# How do mutations shape a minibinder for a phage-related DNA-binding protein?

The surface this binder covers on its target, a phage-related DNA-binding protein, is a mostly helical patch where hydrophobic side chains lie among positively charged ones. The binder is a 90-residue miniprotein. All structures and binding outcomes described here are computed predictions, not laboratory measurements.

Target sequence: MGFNMTGEQVKRKLRSEGKTIRQWADENGFSYILVSRVIRGVQRGNYGKGHDIAVALGMKRAVGEDA

Starting binder sequence: QYPTSSQRFDADFVVEVSRDFAKKNGIDLDDELKDLKSSITTSTITTTATKMTTIITVVTANAPKAKLDEDEKEDLKVAIHVYKKFKALA

The two are predicted to dock like this:
């Protein structure tokens, strides 16, 4: 399972895929600044677009998915 | 000039990136900001922009010497871009 990743693990995963944080944000329609803040842990990602970003990165579980 | 919520959010990002850079490179931002501390007790765009000017100047001067990975380089590029937007609004 890769859905409880830390920001460091997320950065390593994106790097292994040949993607920058900016490229990932652009591809997914998120603000680079918000994505970077979520990855750095200064934005909790508990609701709104921050939560959508955290889920898409694998840092948090989507509502209604398996425990 | 009155900061919006979005401008405050962007300013926080510039501060965060610059603090991480300074910490990693042993730069004492408190020493660099001594003259500005009395003006940063409130979170206004003007006070934040002034603080950012000092920080970005220090970061930019030290960036050629620093060893930065690609994510750190991108963060700095975005922070400088955001700072230039604030400066243009001043």
């Amino acid at each position: 399972m890769g859905f409880n990743m830390t920001g460091e693990q997320v950065k390593r995963k994106l790097r292994s895929e040949g993607k920058t944080i900016r490229q990932w944000a652009d591809e997914n329609g998120f603000s680079y600044i918000l994505v970077s803040r979520v990855i750095r842990g200064v934005q909790r990602g508990n609701y709104g677009k921050g939560h959508d970003i955290a889920v898409a990165l694998g840092m948090k579980r989507a509502v209604g998915e398996d425990a | 000039q009155y900061p919006t919520s979005s401008q405050r959010f962007d300013a926080d990002f510039v501060v965060e990136v610059s603090r991480d850079f300074a910490k990693k490179n042993g730069i004492d931002l408190d020493d660099e900001l001594k003259d500005l501390k009395s003006s940063i007790t409130t979170s206004t765009i003007t006070t934040t922009a002034t603080k950012m000017t000092t920080i970005i100047t220090v970061v930019t001067a030290n960036a050629p010497k620093a060893k930065l990975d690609e994510d750190e380089k991108e963060d700095l590029k975005v922070a400088i871009h955001v700072y230039k937007k604030f400066k243009a609004l001043a």

At the start, the binder's helix 1 rests Phe9 and Phe13 against target Ile33 and Arg37, while its helix 4 sets Val78 against target Tyr32 and Ile33. Acidic residues on both helices pair with target arginines. Each step mutates the running best, initially this design, and is compared with it.

## Step 1: D10E

Is the D10E variant predicted to bind less well than the running best? Yes, far less well. Binder Asp10, on helix 1, only grazes target Ile33, and with the longer glutamate the binder cannot be placed reliably. So slight a contact does not explain the drop, and the starting design stays.

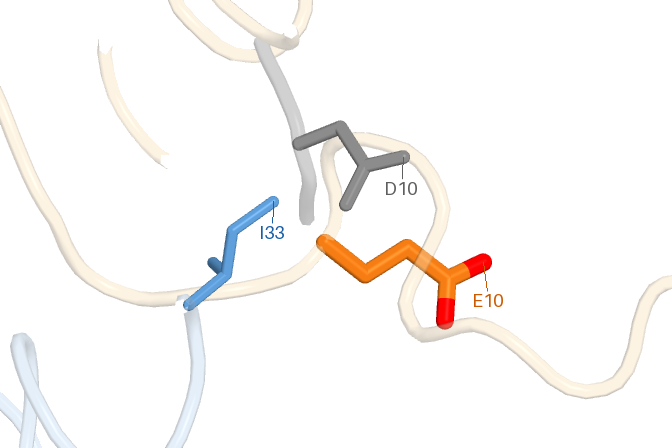
D10E laid onto the earlier pose near target Ile33, with the old side chain gray, the new one orange and target residues blue. The close-ups each come from a single predicted structure, whose polar contacts are dashed; the text counts only contacts that most of the models share.

## Step 2: E16G

Is E16G a predicted improvement over the running best? Yes, an improvement. Glu16, on binder helix 1, forms a salt bridge with target Arg37, touches Val42 and has a backbone hydrogen bond to Arg40. Glycine keeps only the hydrogen bond, but binder Asp12 now pairs with target Arg37, which may compensate for the missing side chain. E16G is carried forward.

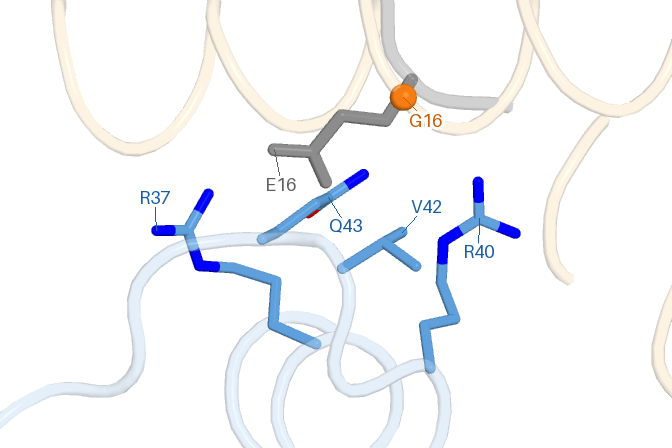
E16G with target Arg37, Arg40, Val42 and Gln43.

## Step 3: F13D

How is predicted binding affected by F13D? Very negatively. The ring of binder Phe13 lies against target Ile33, Ser36 and Arg37, whereas the aspartate variant finds no convincing binding mode. An acid might seem suited to a nearby arginine, but this spot probably needs broad nonpolar contact. Phe13 stays.

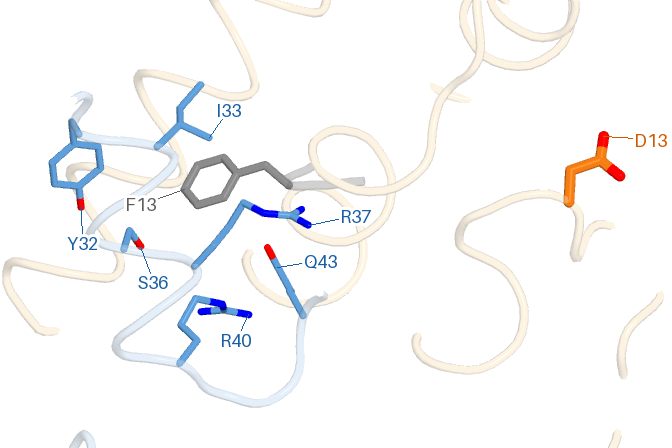
F13D laid onto the earlier pose, with target Ile33, Ser36 and Arg37.

## Step 4: V78A

Is V78A a gain, a loss or neutral for modelled binding? A large loss, so it is dropped. Val78, on binder helix 4, touches both target Tyr32 and Ile33, while alanine reaches only Tyr32. Binder Asp69 and Asp71 also lose contact with target Lys11. Valine's two methyl groups may help seat the whole helix.

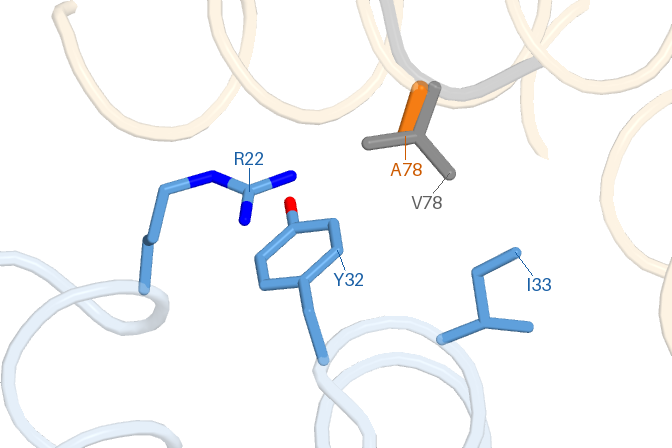
V78A with target Arg22, Tyr32 and Ile33.

## Step 5: D10E/D12A/G16E

Is D10E/D12A/G16E deleterious to predicted binding? No, it is advantageous, and all three helix 1 mutations enter the running best. Binder Glu10 rests against target Ile33, which aspartate only brushed. Binder Ala12 gives up the salt bridge to target Arg37, and the restored Glu16 takes it over, also touching target Val42.

No single mutation can take the credit. D10E fares badly alone in step 1, and removing Glu16 helps in step 2, so context evidently matters. One possibility is that target Arg37 is better served by one acid at binder position 12 or 16 than by two that repel each other.

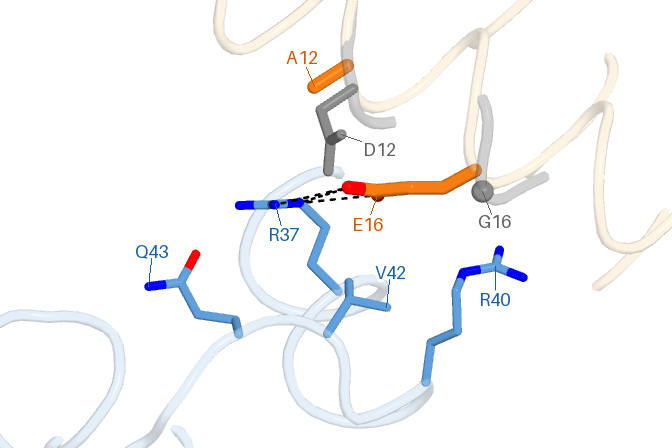
G16E and D12A with target Arg37, Arg40, Val42 and Gln43.

## Step 6: F13L

True or false: F13L strengthens predicted binding? False, it gets much weaker, and the mutation is discarded. Binder Phe13 now spans target Tyr32, Ile33, Ser36 and Arg37, but with leucine the binder's placement is uncertain. Hydrophobicity alone seems insufficient without the size and flat face of the ring.

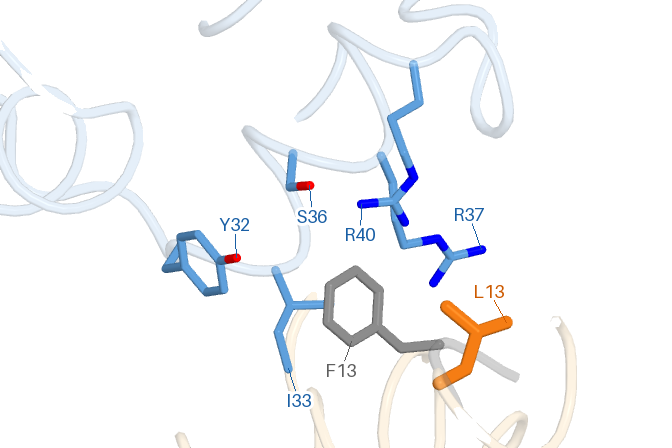
F13L with target Tyr32, Ile33, Ser36 and Arg37.

## Step 7: F9Y

Is the F9Y variant expected to bind less well than the running best? Yes, by a wide margin, and it is set aside. Phe9, on binder helix 1, lies against target Ile33, Leu34 and Arg37. Tyrosine adds only a hydroxyl, yet no dependable complex emerges. That polar group may be crowded or left without a hydrogen-bond partner.

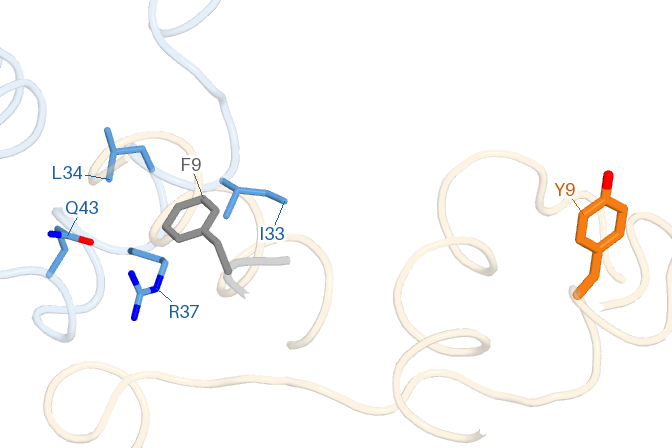
F9Y laid onto the earlier pose, with target Ile33, Leu34 and Arg37.

## Step 8: F13E

Does F13E improve on the running best in predicted binding? No, it is a large setback. Glutamate replaces the binder ring that covers target Tyr32, Ile33, Ser36 and Arg37, and the docking becomes unreliable. Its extra reach over aspartate brings no rescue, suggesting again that charge cannot replace this packing. Phe13 is kept.

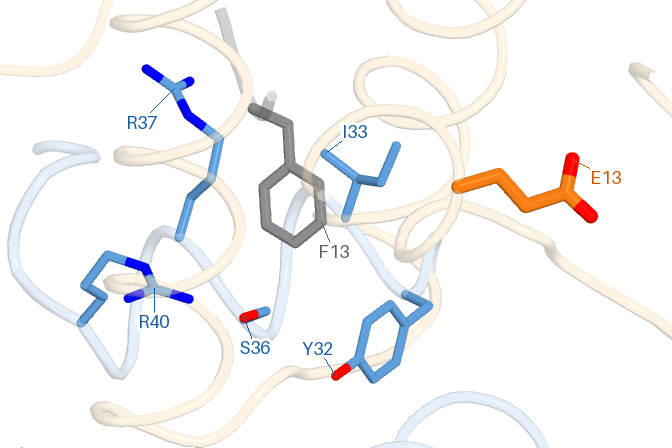
F13E laid onto the earlier pose, with target Tyr32, Ile33, Ser36 and Arg37.

## Step 9: V17Q

How does V17Q affect computed binding? Very negatively, so valine stays. Val17, on binder helix 1, has only a glancing contact with target Arg40, yet the glutamine variant has no trustworthy placement. The contacts do not account for this, though a longer, polar side chain might disturb the binder's own packing.

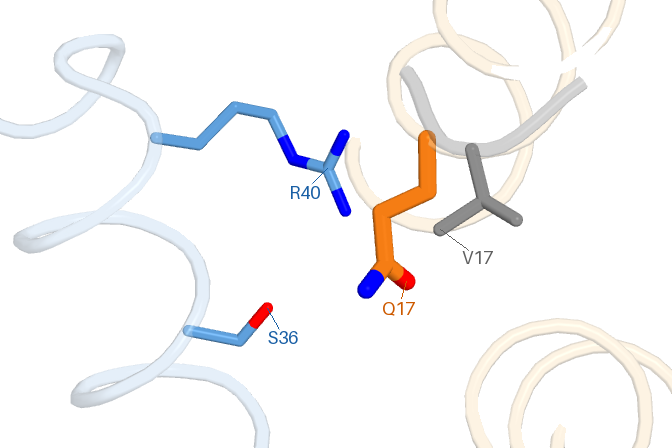
V17Q laid onto the earlier pose, with target Ser36 and Arg40.

## Step 10: D69Y

Does D69Y count as a gain, a loss or neutral for predicted binding? A large loss. Asp69, in a binder loop, forms a salt bridge with target Lys11, while tyrosine leans on target Arg15 instead. Binder Asp71 also loses its contact with target Lys11 and its hydrogen bond to the target's Ile21 backbone. The new packing apparently cannot repay these losses, and Asp69 remains.

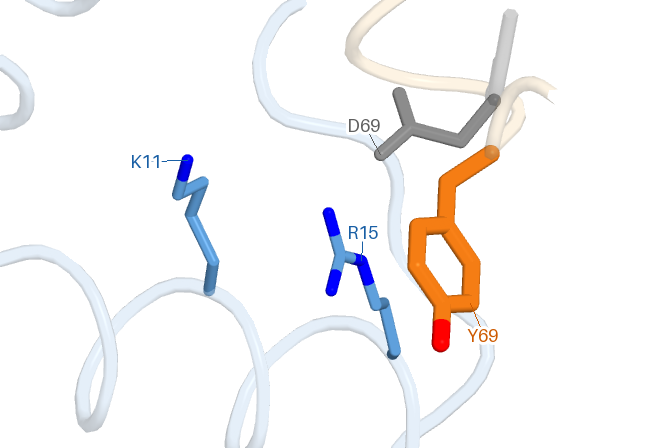
D69Y with target Lys11 and Arg15.

## Step 11: D75G

Is D75G deleterious to modelled binding? Yes, severely, and it is not kept. Asp75, on binder helix 4, hydrogen-bonds to target Tyr32 and Ser36 and forms a salt bridge with Arg40. With glycine, no clear binding mode remains. Removing the carboxylate probably dismantles this network, and glycine may also loosen the helix.

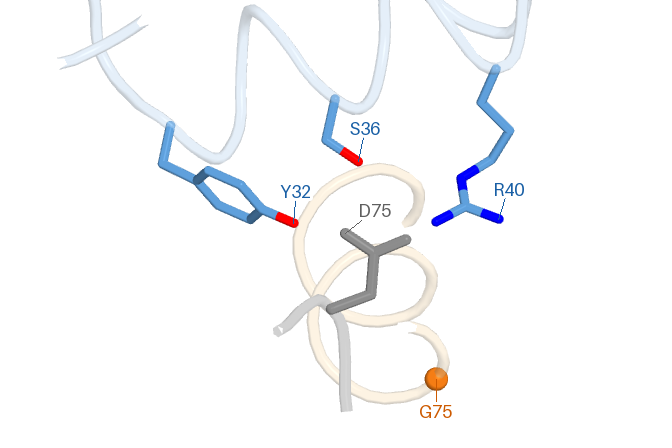
D75G laid onto the earlier pose, with target Tyr32, Ser36 and Arg40.

## Step 12: F13Y/A66S/V78E

True or false: F13Y/A66S/V78E strengthens computed binding? False, it becomes far weaker, and the running best stands. Binder Phe13 and Val78 both cover target Tyr32 and Ile33, while Ala66, in a binder loop, has no lasting target contact. The variant cannot be docked with confidence. Added polarity over the hydrophobic patch is a plausible cause, but the three effects cannot be separated.

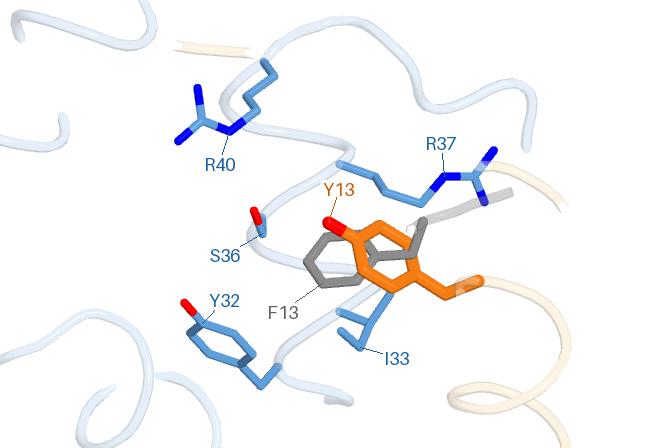
F13Y with target Tyr32, Ile33, Ser36 and Arg37.

## Step 13: D75N

Is the D75N variant predicted to bind less well than the running best? Yes, much less well, so binder Asp75 stays. Asparagine still hydrogen-bonds to target Tyr32 and Ser36 but loses the salt bridge to Arg40 and the backbone hydrogen bond to Tyr32. Binder Glu16 picks up target Arg40, while binder Asp69 and Asp71 let go of target Lys11, and Asp71 loses its hydrogen bond to target Ile21. Since asparagine is close to aspartate in shape, the charge itself appears important.

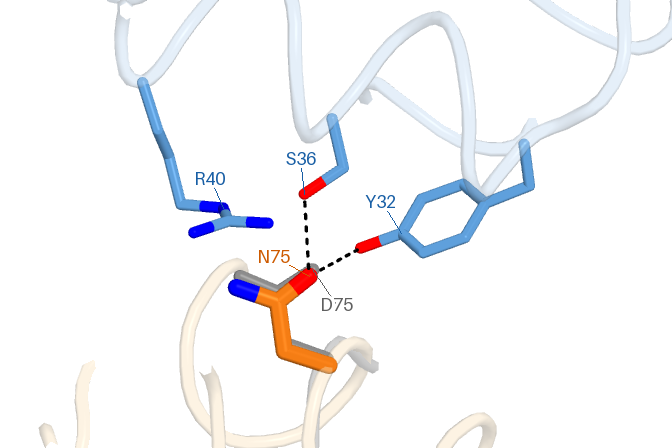
D75N with target Tyr32, Ser36 and Arg40.

## Step 14: F9L

Is F9L an improvement in expected binding? Yes, and it joins the running best. Binder Phe9 touches target Ile33, Leu34 and Arg37, whereas leucine keeps only Arg37. Binder Glu16 gains contact with target Arg40, and binder Asp69 and Asp71 lose target Lys11. These contacts do not readily explain the gain. Given the tyrosine result, a smaller nonpolar side chain may let helix 1 settle more comfortably.

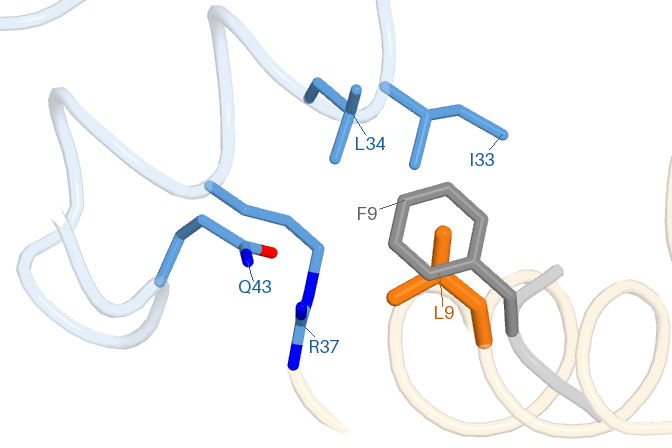
F9L with target Ile33, Leu34, Arg37 and Gln43.

## Step 15: E16R/D71Y/D75S

How is modelled binding affected by E16R/D71Y/D75S? Very negatively, and none of the three is kept. In the running best, Glu16 pairs with target Arg37, Asp71 hydrogen-bonds to the target's Ile21 backbone, and Asp75 pairs with target Arg40. The variant yields no credible complex. Removing three acids and adding an arginine probably suits this positive surface poorly, though each mutation's share is unknown.

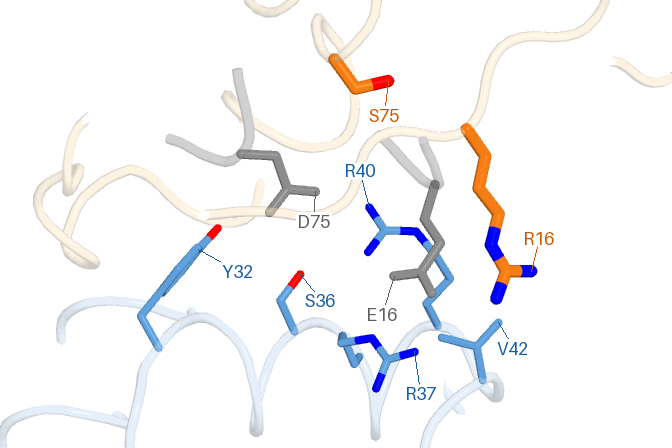
E16R and D75S laid onto the earlier pose, with target Tyr32, Ser36, Arg37 and Arg40.

## Step 16: F13V

True or false: F13V strengthens predicted binding? False, it weakens greatly. Binder Phe13 sits against target Ile33, Ser36 and Arg37, and valine leaves the binder's position in doubt. This short, branched side chain likely cannot cover the same area, and it is also less suited to a helix. Phe13 stays.

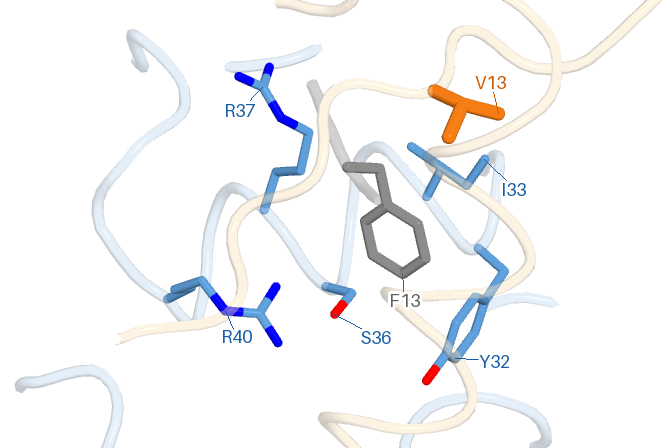
F13V laid onto the earlier pose, with target Ile33, Ser36 and Arg37.

## Step 17: E10V

Is E10V a gain, a loss or neutral for computed binding? A loss, so glutamate is retained. Binder Glu10 by now only brushes target Ile33, and valine makes no consistent contact. Binder Glu16 also loses touch with target Arg40. The cost may be indirect, perhaps through valine's weaker preference for helices.

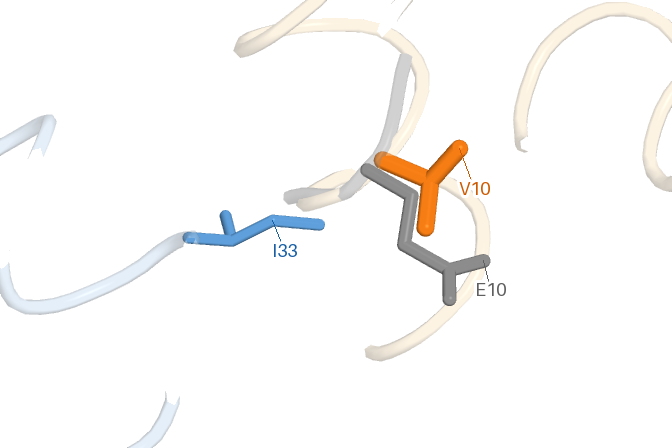
E10V with target Ile33.

## Step 18: A12I

Is A12I deleterious to expected binding? Yes, strongly. Binder Ala12 just skims target Arg37, and isoleucine gains no stable contact. Instead the binder shifts, and its Glu16 loses its packing against target Arg37, Arg40 and Val42. A bulky, branched group here seems to upset the seating of helix 1. Ala12 remains.

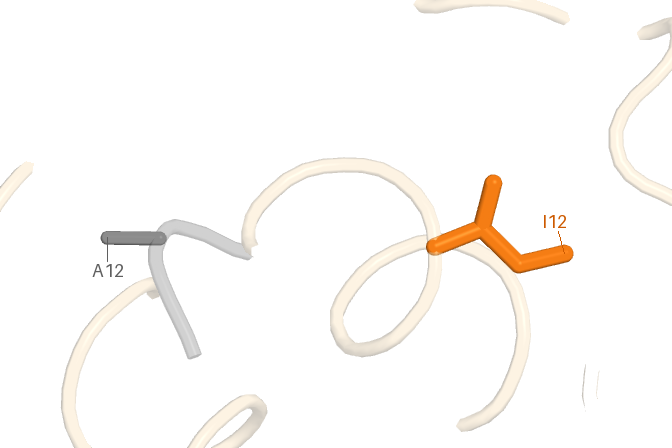
A12I with the old binder laid onto the new pose and no target residue near enough to draw.

## Step 19: D69A

Is the D69A variant predicted to bind less well than the running best? Yes, less well, and it is dropped. Binder Asp69 now forms a salt bridge with target Arg15, while alanine has no regular partner. Binder Asp71 trades its contacts with target Ile21 for a salt bridge to target Lys11, and binder Glu16 slips off target Arg40. Together with D69Y, this suggests that the loop benefits from an acid here.

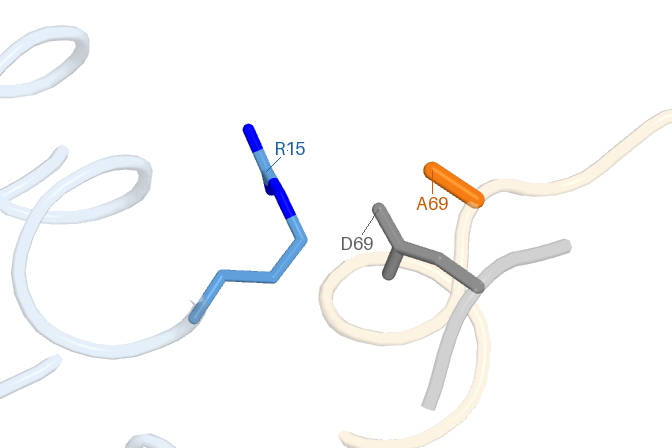
D69A with target Arg15.

## Which design ranks highest?

The overall best is the design from step 14, which differs from the start by F9L/D10E/D12A, position 16 having returned to glutamate. It is predicted to bind far better than the starting design, and its interface is modelled with confidence.

Final binder sequence: QYPTSSQRLEAAFVVEVSRDFAKKNGIDLDDELKDLKSSITTSTITTTATKMTTIITVVTANAPKAKLDEDEKEDLKVAIHVYKKFKALA

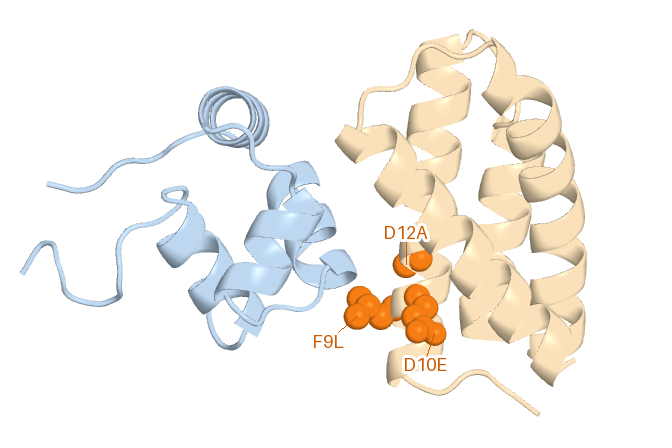
The whole final complex, with the target pale blue, the binder pale orange and side chains that differ from the start as orange spheres.

## What does this target want from a binder?

The predictions favor a closely fitted nonpolar center. Binder Phe13 covers target Ile33, Ser36 and Arg37, and no replacement tried comes close to it. Binder Val78 covers target Tyr32 and Ile33. At binder position 9, beside target Arg37, leucine is preferred to either aromatic residue tried.

Around that center they favor acids. Binder Asp75 joins hydrogen bonds to target Tyr32 and Ser36 with a salt bridge to Arg40. Binder Glu16, Asp20, Asp69 and Glu74 pair with target Arg37, Arg40, Arg15 and Arg22, respectively, and binder Asp71 holds the target's Ile21 backbone. The binder's Asp20, Asp71 and Glu74 are never mutated alone, so their roles are inferred from contacts. Its Glu10 and Glu16 depend on context, and are favored together with Ala12.

On the binder, the predictions argue against replacing Phe13, shrinking Val78, neutralizing Asp69 or Asp75, or introducing Tyr9, Val10, Ile12 or Gln17. The last three show that even positions with little target contact can matter to predicted binding.